Designing a nanobody against a PqqD family protein

The site on this PqqD family protein from Actinomycetes posed a problem of mixed chemistry. Its helices and strands carried aliphatic and aromatic side chains among charged ones, so a binder had to cover nonpolar surface without leaving buried polar groups unpaired.

The target sequence was: MATRPDHDLTAQVRPDGYLELYSPRTGRRHRCGPRGTTMWLALQRSDWQPELAADEIAAHLGVDPHSIRCDIHAWLVHFREAGE

The starting nanobody (VHH) was: EVQLVESGGGVVQPGGSLRLSCAASGFTSSYLVMHWVRQAPGKGPEWVSSILIVLGPTLYADSVKGRFTISRDNSKNTLYLQMNSLRPEDTALYYCARTVGNGGFGTDEEPYFEYSSQGTLVTVSS

This is the structural model for those sequences.
């Protein structure tokens, strides 16, 4: 289901908590806010396994992982659309 | 409304250490970003450090990197700044702050910081 993104993307978390993604291959830049930044980081930490990423976020927030899984899958859809 | 109360400032000699604390109350968001900002006499605010509360990459201004460490204790809703190897130029009123604006993927919303009201004074002098 989930599409692995280009792992060569340069990522920088800015002081305001926004993530900037830069592709050296295409020259494109993308931004996302703290919610999307957190999901990106959890996905990278889990080697792009959405279920593991959701479990990590849910543990930090003290919530049911199911809602976080739904959020991550929705975010991955938006990420693919922005990359194309 | 988030209320931010900082403490831990004081007078230290160059090379000394201090640990600042920021107690946060009234958290309303699970994807919070917290900051330390300082203002030296006669100067504008200078960003010092930031942390994303949930998965926390930490960020530092070049002027403090290697000397200051931002951290948090989520069970106490407390943000810390450990300041080592202090220099006279670190003398300032230190504020904690949070980013306002929740921004999703692709948002152009401009963020701004909500600061604590009083700050805690750090003085580094012989």
């Amino acid at each position: 289901m989930a599409t692995r993104p280009d792992h060569d993307l340069t990522a920088q978390v800015r002081p305001d908590g926004y993530l900037e993604l830069y592709s050296p291959r295409t020259g494109r830049r993308h931004r996302c806010g703290p919610r999307g930044t957190t999901m990106w980081l959890a996905l990278q930490r889990s080697d792009w396994q959405p279920e593991l990423a959701a479990d990590e976020i849910a543990a930090h927030l003290g919530v049911d992982p199911h809602s976080i899984r739904c959020d991550i899958h929705a975010w991955l859809v938006h990420f693919r659309e922005a990359g194309e | 409304e988030v209320q931010l109360v900082e403490s831990g400032g004081g007078v230290v000699q160059p090379g000394g250490s201090l640990r600042l604390s920021c107690a946060a109350s009234g958290f309303t968001s699970s994807y919070l970003v917290m900051h330390w900002v300082r203002q030296a006499p006669g100067k504008g605010p200078e960003w010092v450090s930031s942390i994303l509360i949930v998965l926390g990459p930490t960020l530092y201004a070049d002027s403090v990197k290697g000397r200051f460490t931002i951290s948090r204790d989520n069970s106490k809703n407390t943000l810390y700044l450990q300041m080592n190897s202090l220099r006279p130029e670190d003398t300032a009123l230190y504020y904690c702050a949070r980013t306002v604006g929740n921004g999703g993927f692709g948002t152009d919303e401009e963020p701004y910081f909500e600061y604590s009201s009083q700050g805690t004074l750090v003085t580094v002098s012989s």

All structures were predicted, and the outcomes were computed from them rather than measured. Residues were numbered sequentially along each chain, not by an antibody scheme. Each step made one or two substitutions in the best binder so far, called the parent sequence, and was compared with it.

Step 1 combined Y31R and G103Y. Binder Tyr31, in CDR1, lay against target Arg35, Thr38 and Leu61, while Gly103, in CDR3, grazed target Gly33, Pose34 and Arg35. Predicted affinity was lower, and the pair was dropped. The variant could not be placed reliably on the target, so its contacts offered no explanation.

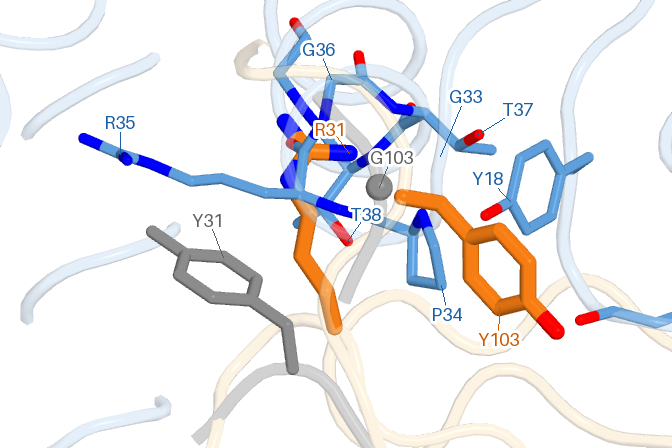
Y31R and G103Y are overlaid on the earlier pose near target Pro34, Arg35 and Thr38, with old side chains gray, new ones orange and target residues blue. Here and below, any dashes link polar atoms that lie close in one sampled model; a bond that most other predictions lack is treated as absent in the text.

Step 2 paired V54T with T99R. Val54, in CDR2, touched target Thr38, His60 and Leu61, its backbone hydrogen bonding to His60. Thr99, in CDR3, hydrogen bonded to the backbone of target Asp16. The pair gave lower predicted affinity and was discarded. No dependable pose emerged, and neither substitution could be singled out.

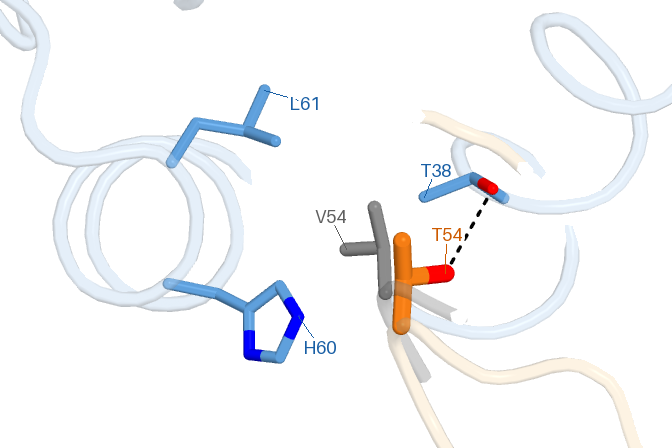
V54T is shown with target Thr38, His60 and Leu61.

In step 3, V33R replaced a CDR1 valine that rested on target Gly17 and Pro34. Predicted affinity fell, so valine stayed. The binding geometry was uncertain, but a long, charged arginine plausibly did not fit where a small nonpolar group had sat.

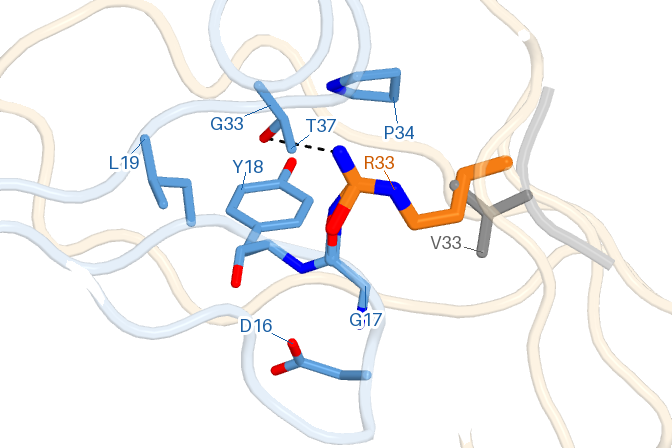
V33R is shown near target Asp16, Gly17 and Pro34.

Step 4 made T107L in CDR3, where threonine only brushed target Tyr18 and Arg31. Predicted affinity was about the same, and the parent sequence stood. The leucine reached target His30 and His78, and binder Phe105 gained target Ala74, yet these contacts brought no evident benefit.

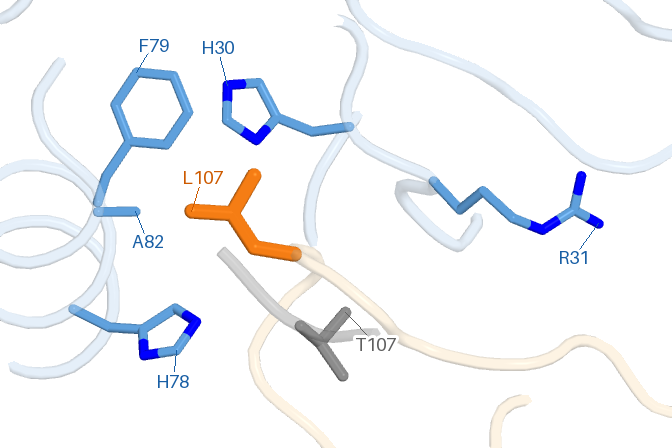
T107L is shown near target His30, Arg31 and His78, with the old binder laid onto the new pose.

Step 5 changed the neighboring residue with G106F. The glycine had shared a backbone hydrogen bond with target Arg31. Predicted affinity was higher, and the variant became the parent sequence. In place of that bond, the new ring settled among target His30, Cys32, Trp75, His78 and Phe79, while binder Phe105 gained target Arg35 and Ala74. Filling this aromatic-rich patch between strand and helix probably buried surface that glycine could not.

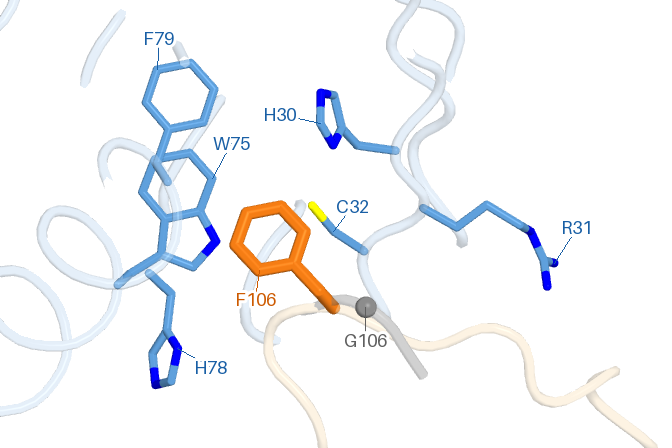
G106F is shown among target His30, Cys32, Trp75, His78 and Phe79.

Step 6 brought S30L and G103D. Ser30, in CDR1, touched target Leu61, and binder Gly103 skimmed target Arg35. Predicted affinity rose, and both were kept. The new residues had the same partners, the aspartate's contact remaining marginal. Elsewhere, binder Glu110 formed a salt bridge with target Arg14, though close to target Asp16, and the backbone of binder Asp108 bonded to target Arg31. Binder Leu55 lost some packing. Leucine may have suited the nonpolar Leu61 better, but its share was not isolated.

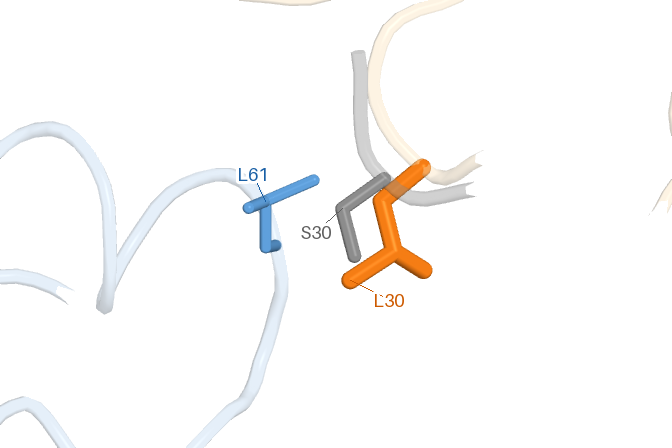
S30L is shown beside target Leu61.

Step 7 joined L52Y, in CDR2, with F105T. Leu52 touched target Gly17, while Phe105 spread over target Arg35, Met39, Asp71, Ala74 and Trp75. Lower predicted affinity left the parent sequence in place. Tyr52 added packing and hydrogen bonds to the backbone of target Gly17 and Tyr18, but Thr105 scarcely reached the target. The lost nonpolar coverage may have outweighed those gains, although the tyrosine could also have carried a cost.

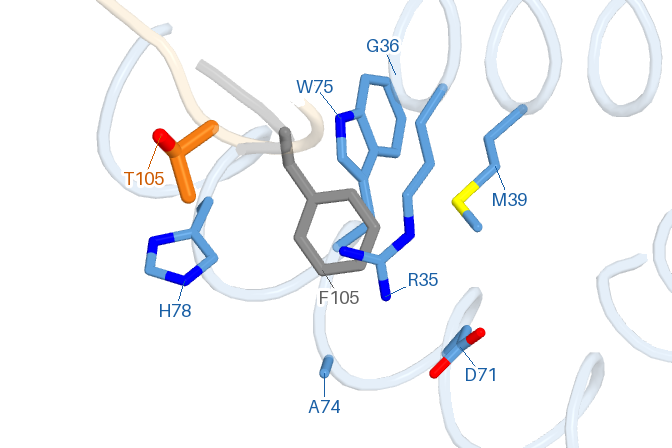
F105T is shown with target Arg35, Met39, Ala74 and Trp75.

Step 8 tested G56P and T99I. Gly56, in CDR2, had no consistent target contact, and binder Thr99 bonded to the backbone of target Asp16. Predicted affinity was far lower, and neither was retained. Pro56 met target Arg45, and Ile99 met target Tyr18 but lacked the hydrogen bond. Either the missing hydroxyl or proline's restriction of the loop could have been responsible.

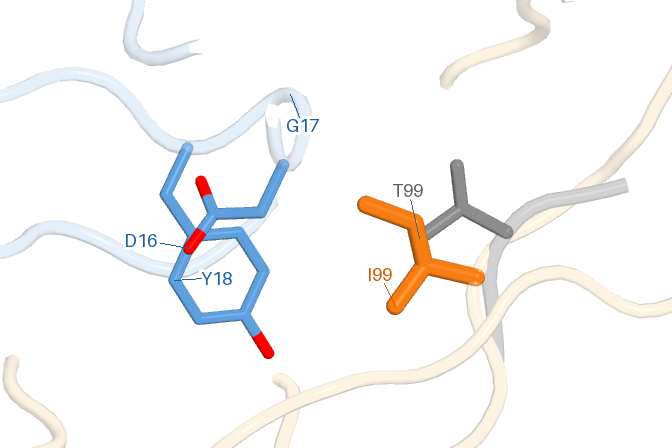
T99I is shown with target Asp16, Gly17 and Tyr18.

In step 9, P57Y replaced a CDR2 proline in glancing contact with target Val13 and Leu41. The result was higher predicted affinity and a new parent sequence. Tyrosine packed against both residues, probably because its ring spanned a gap that proline left open. The backbones of binder Leu55 and Gly104 also gained hydrogen bonds to target Arg45 and Gly33, respectively, although the bonds from binder Asp108 and Glu110 disappeared.

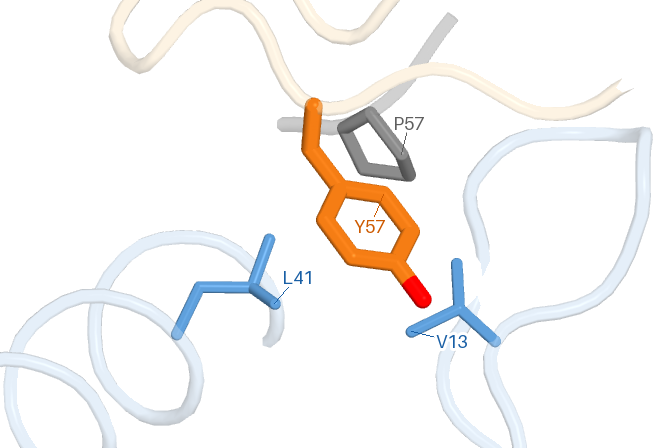
P57Y is shown with target Val13 and Leu41.

Step 10 combined M34L and F105L. Binder Met34 had no regular target partner, whereas Phe105 covered target Arg35, Met39, Asp71, Ala74, Trp75 and His78. Predicted affinity came out higher, and both were carried forward. Leu34 also stayed off the interface, and Leu105 kept all those partners except Met39 and His78. Binder Tyr31 picked up Met39, and the Asp108 and Glu110 bonds returned. The loops may have settled better, through either substitution.

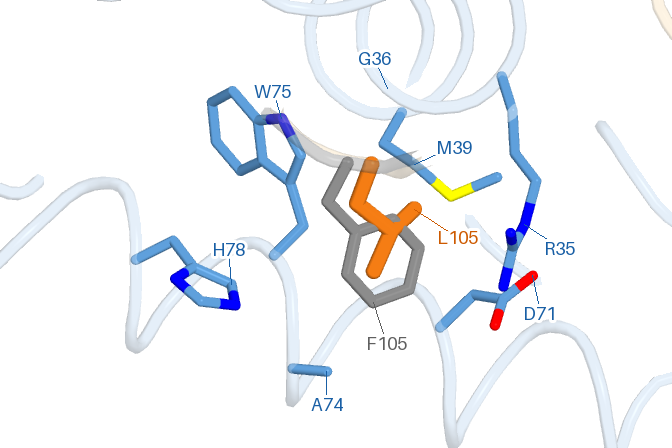
F105L is shown with target Arg35, Asp71, Ala74 and Trp75.

Step 11 made Y31L, at a tyrosine that now lay across target Pro34, Arg35, Thr38, Met39 and Leu61. Predicted affinity dropped, so tyrosine remained. Leucine held only Arg35, and binder Leu30 lost target Leu61. The broad ring was apparently needed to cover this helical surface.

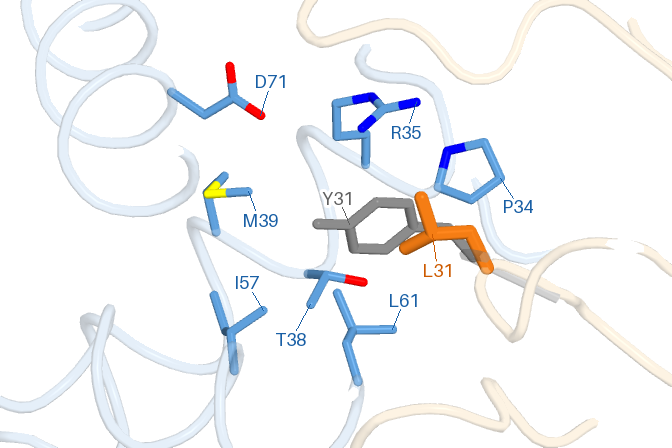
Y31L is shown with target Pro34, Arg35, Thr38, Met39 and Leu61.

Step 12 introduced L55Y in CDR2. The leucine nestled among target Thr38, Leu41, Ala42, Arg45, Glu56 and His60, with its backbone bonded to Arg45. Predicted affinity was much lower, and the substitution was rejected. Tyrosine hydrogen bonded to Glu56 but gave up Thr38 and Arg45, suggesting that this hollow between helices fitted a branched side chain better than a long, flat one.

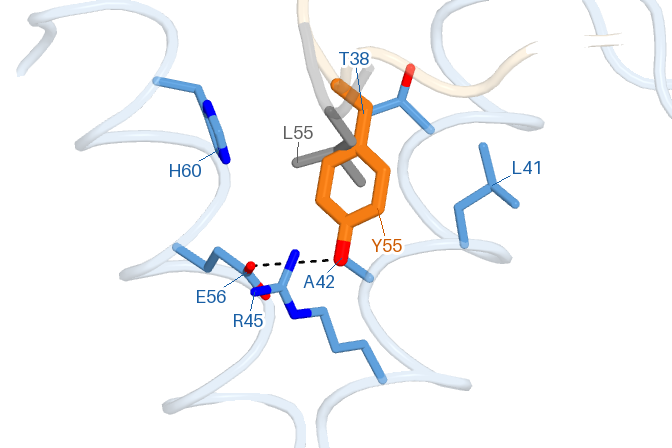
L55Y is shown among target Leu41, Arg45, Glu56 and His60.

In step 13, Y57W enlarged the ring lying on target Val13 and Leu41. This lowered predicted affinity, and tyrosine was kept. Tryptophan touched the same residues, so the contacts did not explain the loss.

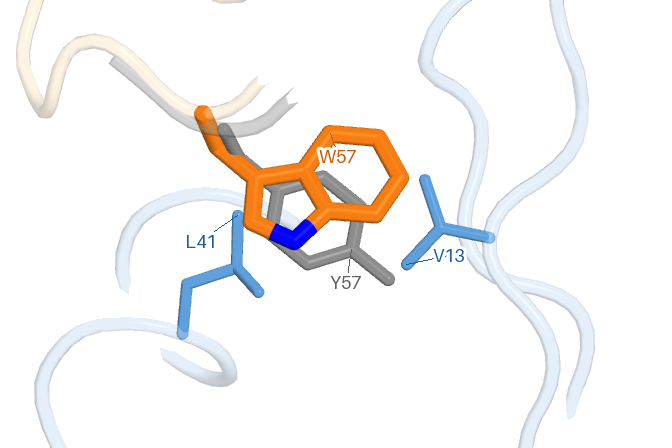
Y57W is shown beside target Val13 and Leu41.

Step 14 paired T107K and P111D in CDR3. Thr107 touched target Tyr18 and shared a backbone hydrogen bond with target Arg31, while Pro111 rested on target Asp16 and Tyr18. Predicted affinity fell steeply, and the pair was set aside. Lys107 kept the bond but lost Tyr18, and Asp111 brought its negative charge close to Asp16. Repulsion was a likely cause, though the lysine or the loss of proline's rigidity may have contributed.

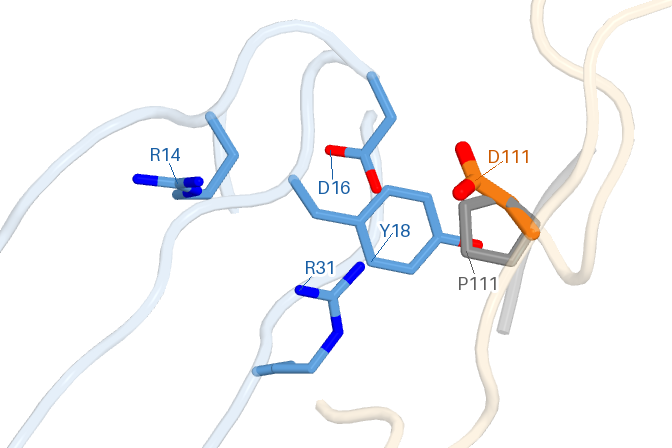
P111D is shown with target Arg14, Asp16, Tyr18 and Arg31.

Step 15 made T107V, exchanging the hydroxyl for a methyl group beside target Tyr18 and Arg31. Predicted affinity was essentially unchanged, and threonine stayed. Valine preserved the backbone bond and touched target Tyr18, Arg31, Cys32 and Gly33. As with leucine earlier, extra packing here seemed to count for little.

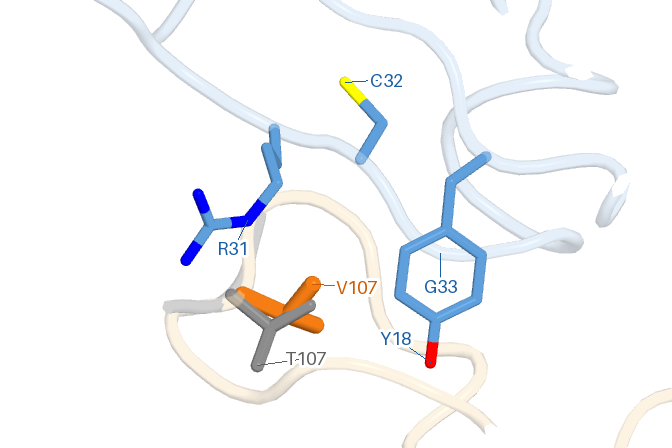
T107V is shown with target Tyr18, Arg31, Cys32 and Gly33.

Step 16 combined L30D and L52I. Leu30 leaned on target Leu61, and Leu52 on target Gly17 and Thr37. The variant had lower predicted affinity and was not adopted. Asp30 still met Leu61, placing a charge against a nonpolar group, while Ile52 lost Thr37. Either change could have accounted for the decline.

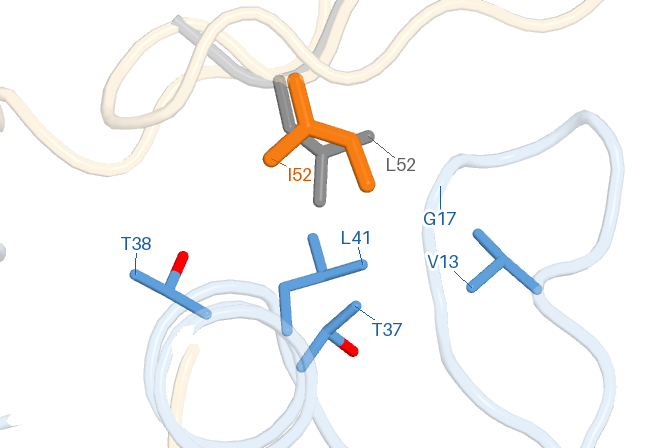
L52I is shown near target Val13, Gly17 and Thr37.

The best design was therefore that of step 10, carrying S30L, M34L, P57Y, G103D, F105L and G106F. Its predicted affinity was far higher than that of the starting nanobody, and its interface was modelled with confidence.

Its sequence was: EVQLVESGGGVVQPGGSLRLSCAASGFTSLYLVLHWVRQAPGKGPEWVSSILIVLGYTLYADSVKGRFTISRDNSKNTLYLQMNSLRPEDTALYYCARTVGNDGLFTDEEPYFEYSSQGTLVTVSS

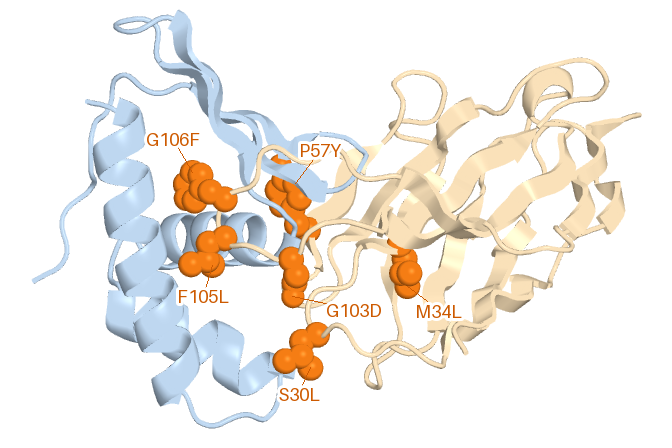
The whole final complex is shown with the target pale blue, the binder pale orange and side chains that differ from the start as orange spheres.

For this target, the predictions favored nonpolar side chains matched in shape to each patch. Single substitutions gave the clearest evidence: phenylalanine at binder position 106 against target Trp75 and His78, tyrosine at 57 over target Val13 and Leu41, tyrosine at 31 across target Pro34 to Met39, and leucine at 55 between the helices. Leucines at binder positions 30 and 105 were supported only by paired substitutions. Around this packing lay polar links, from binder Thr99 to the backbone of target Asp16 and from the backbone at binder position 107 to target Arg31.

The predictions disfavored arginine at binder position 33, a smaller side chain at 31, and bulkier ones at 55 and 57. Less certainly, they argued against replacing Thr99, placing a small polar residue at 105, or putting negative charge beside target Asp16 or Leu61. An added hydrogen bond did not ensure higher predicted affinity when existing packing was lost.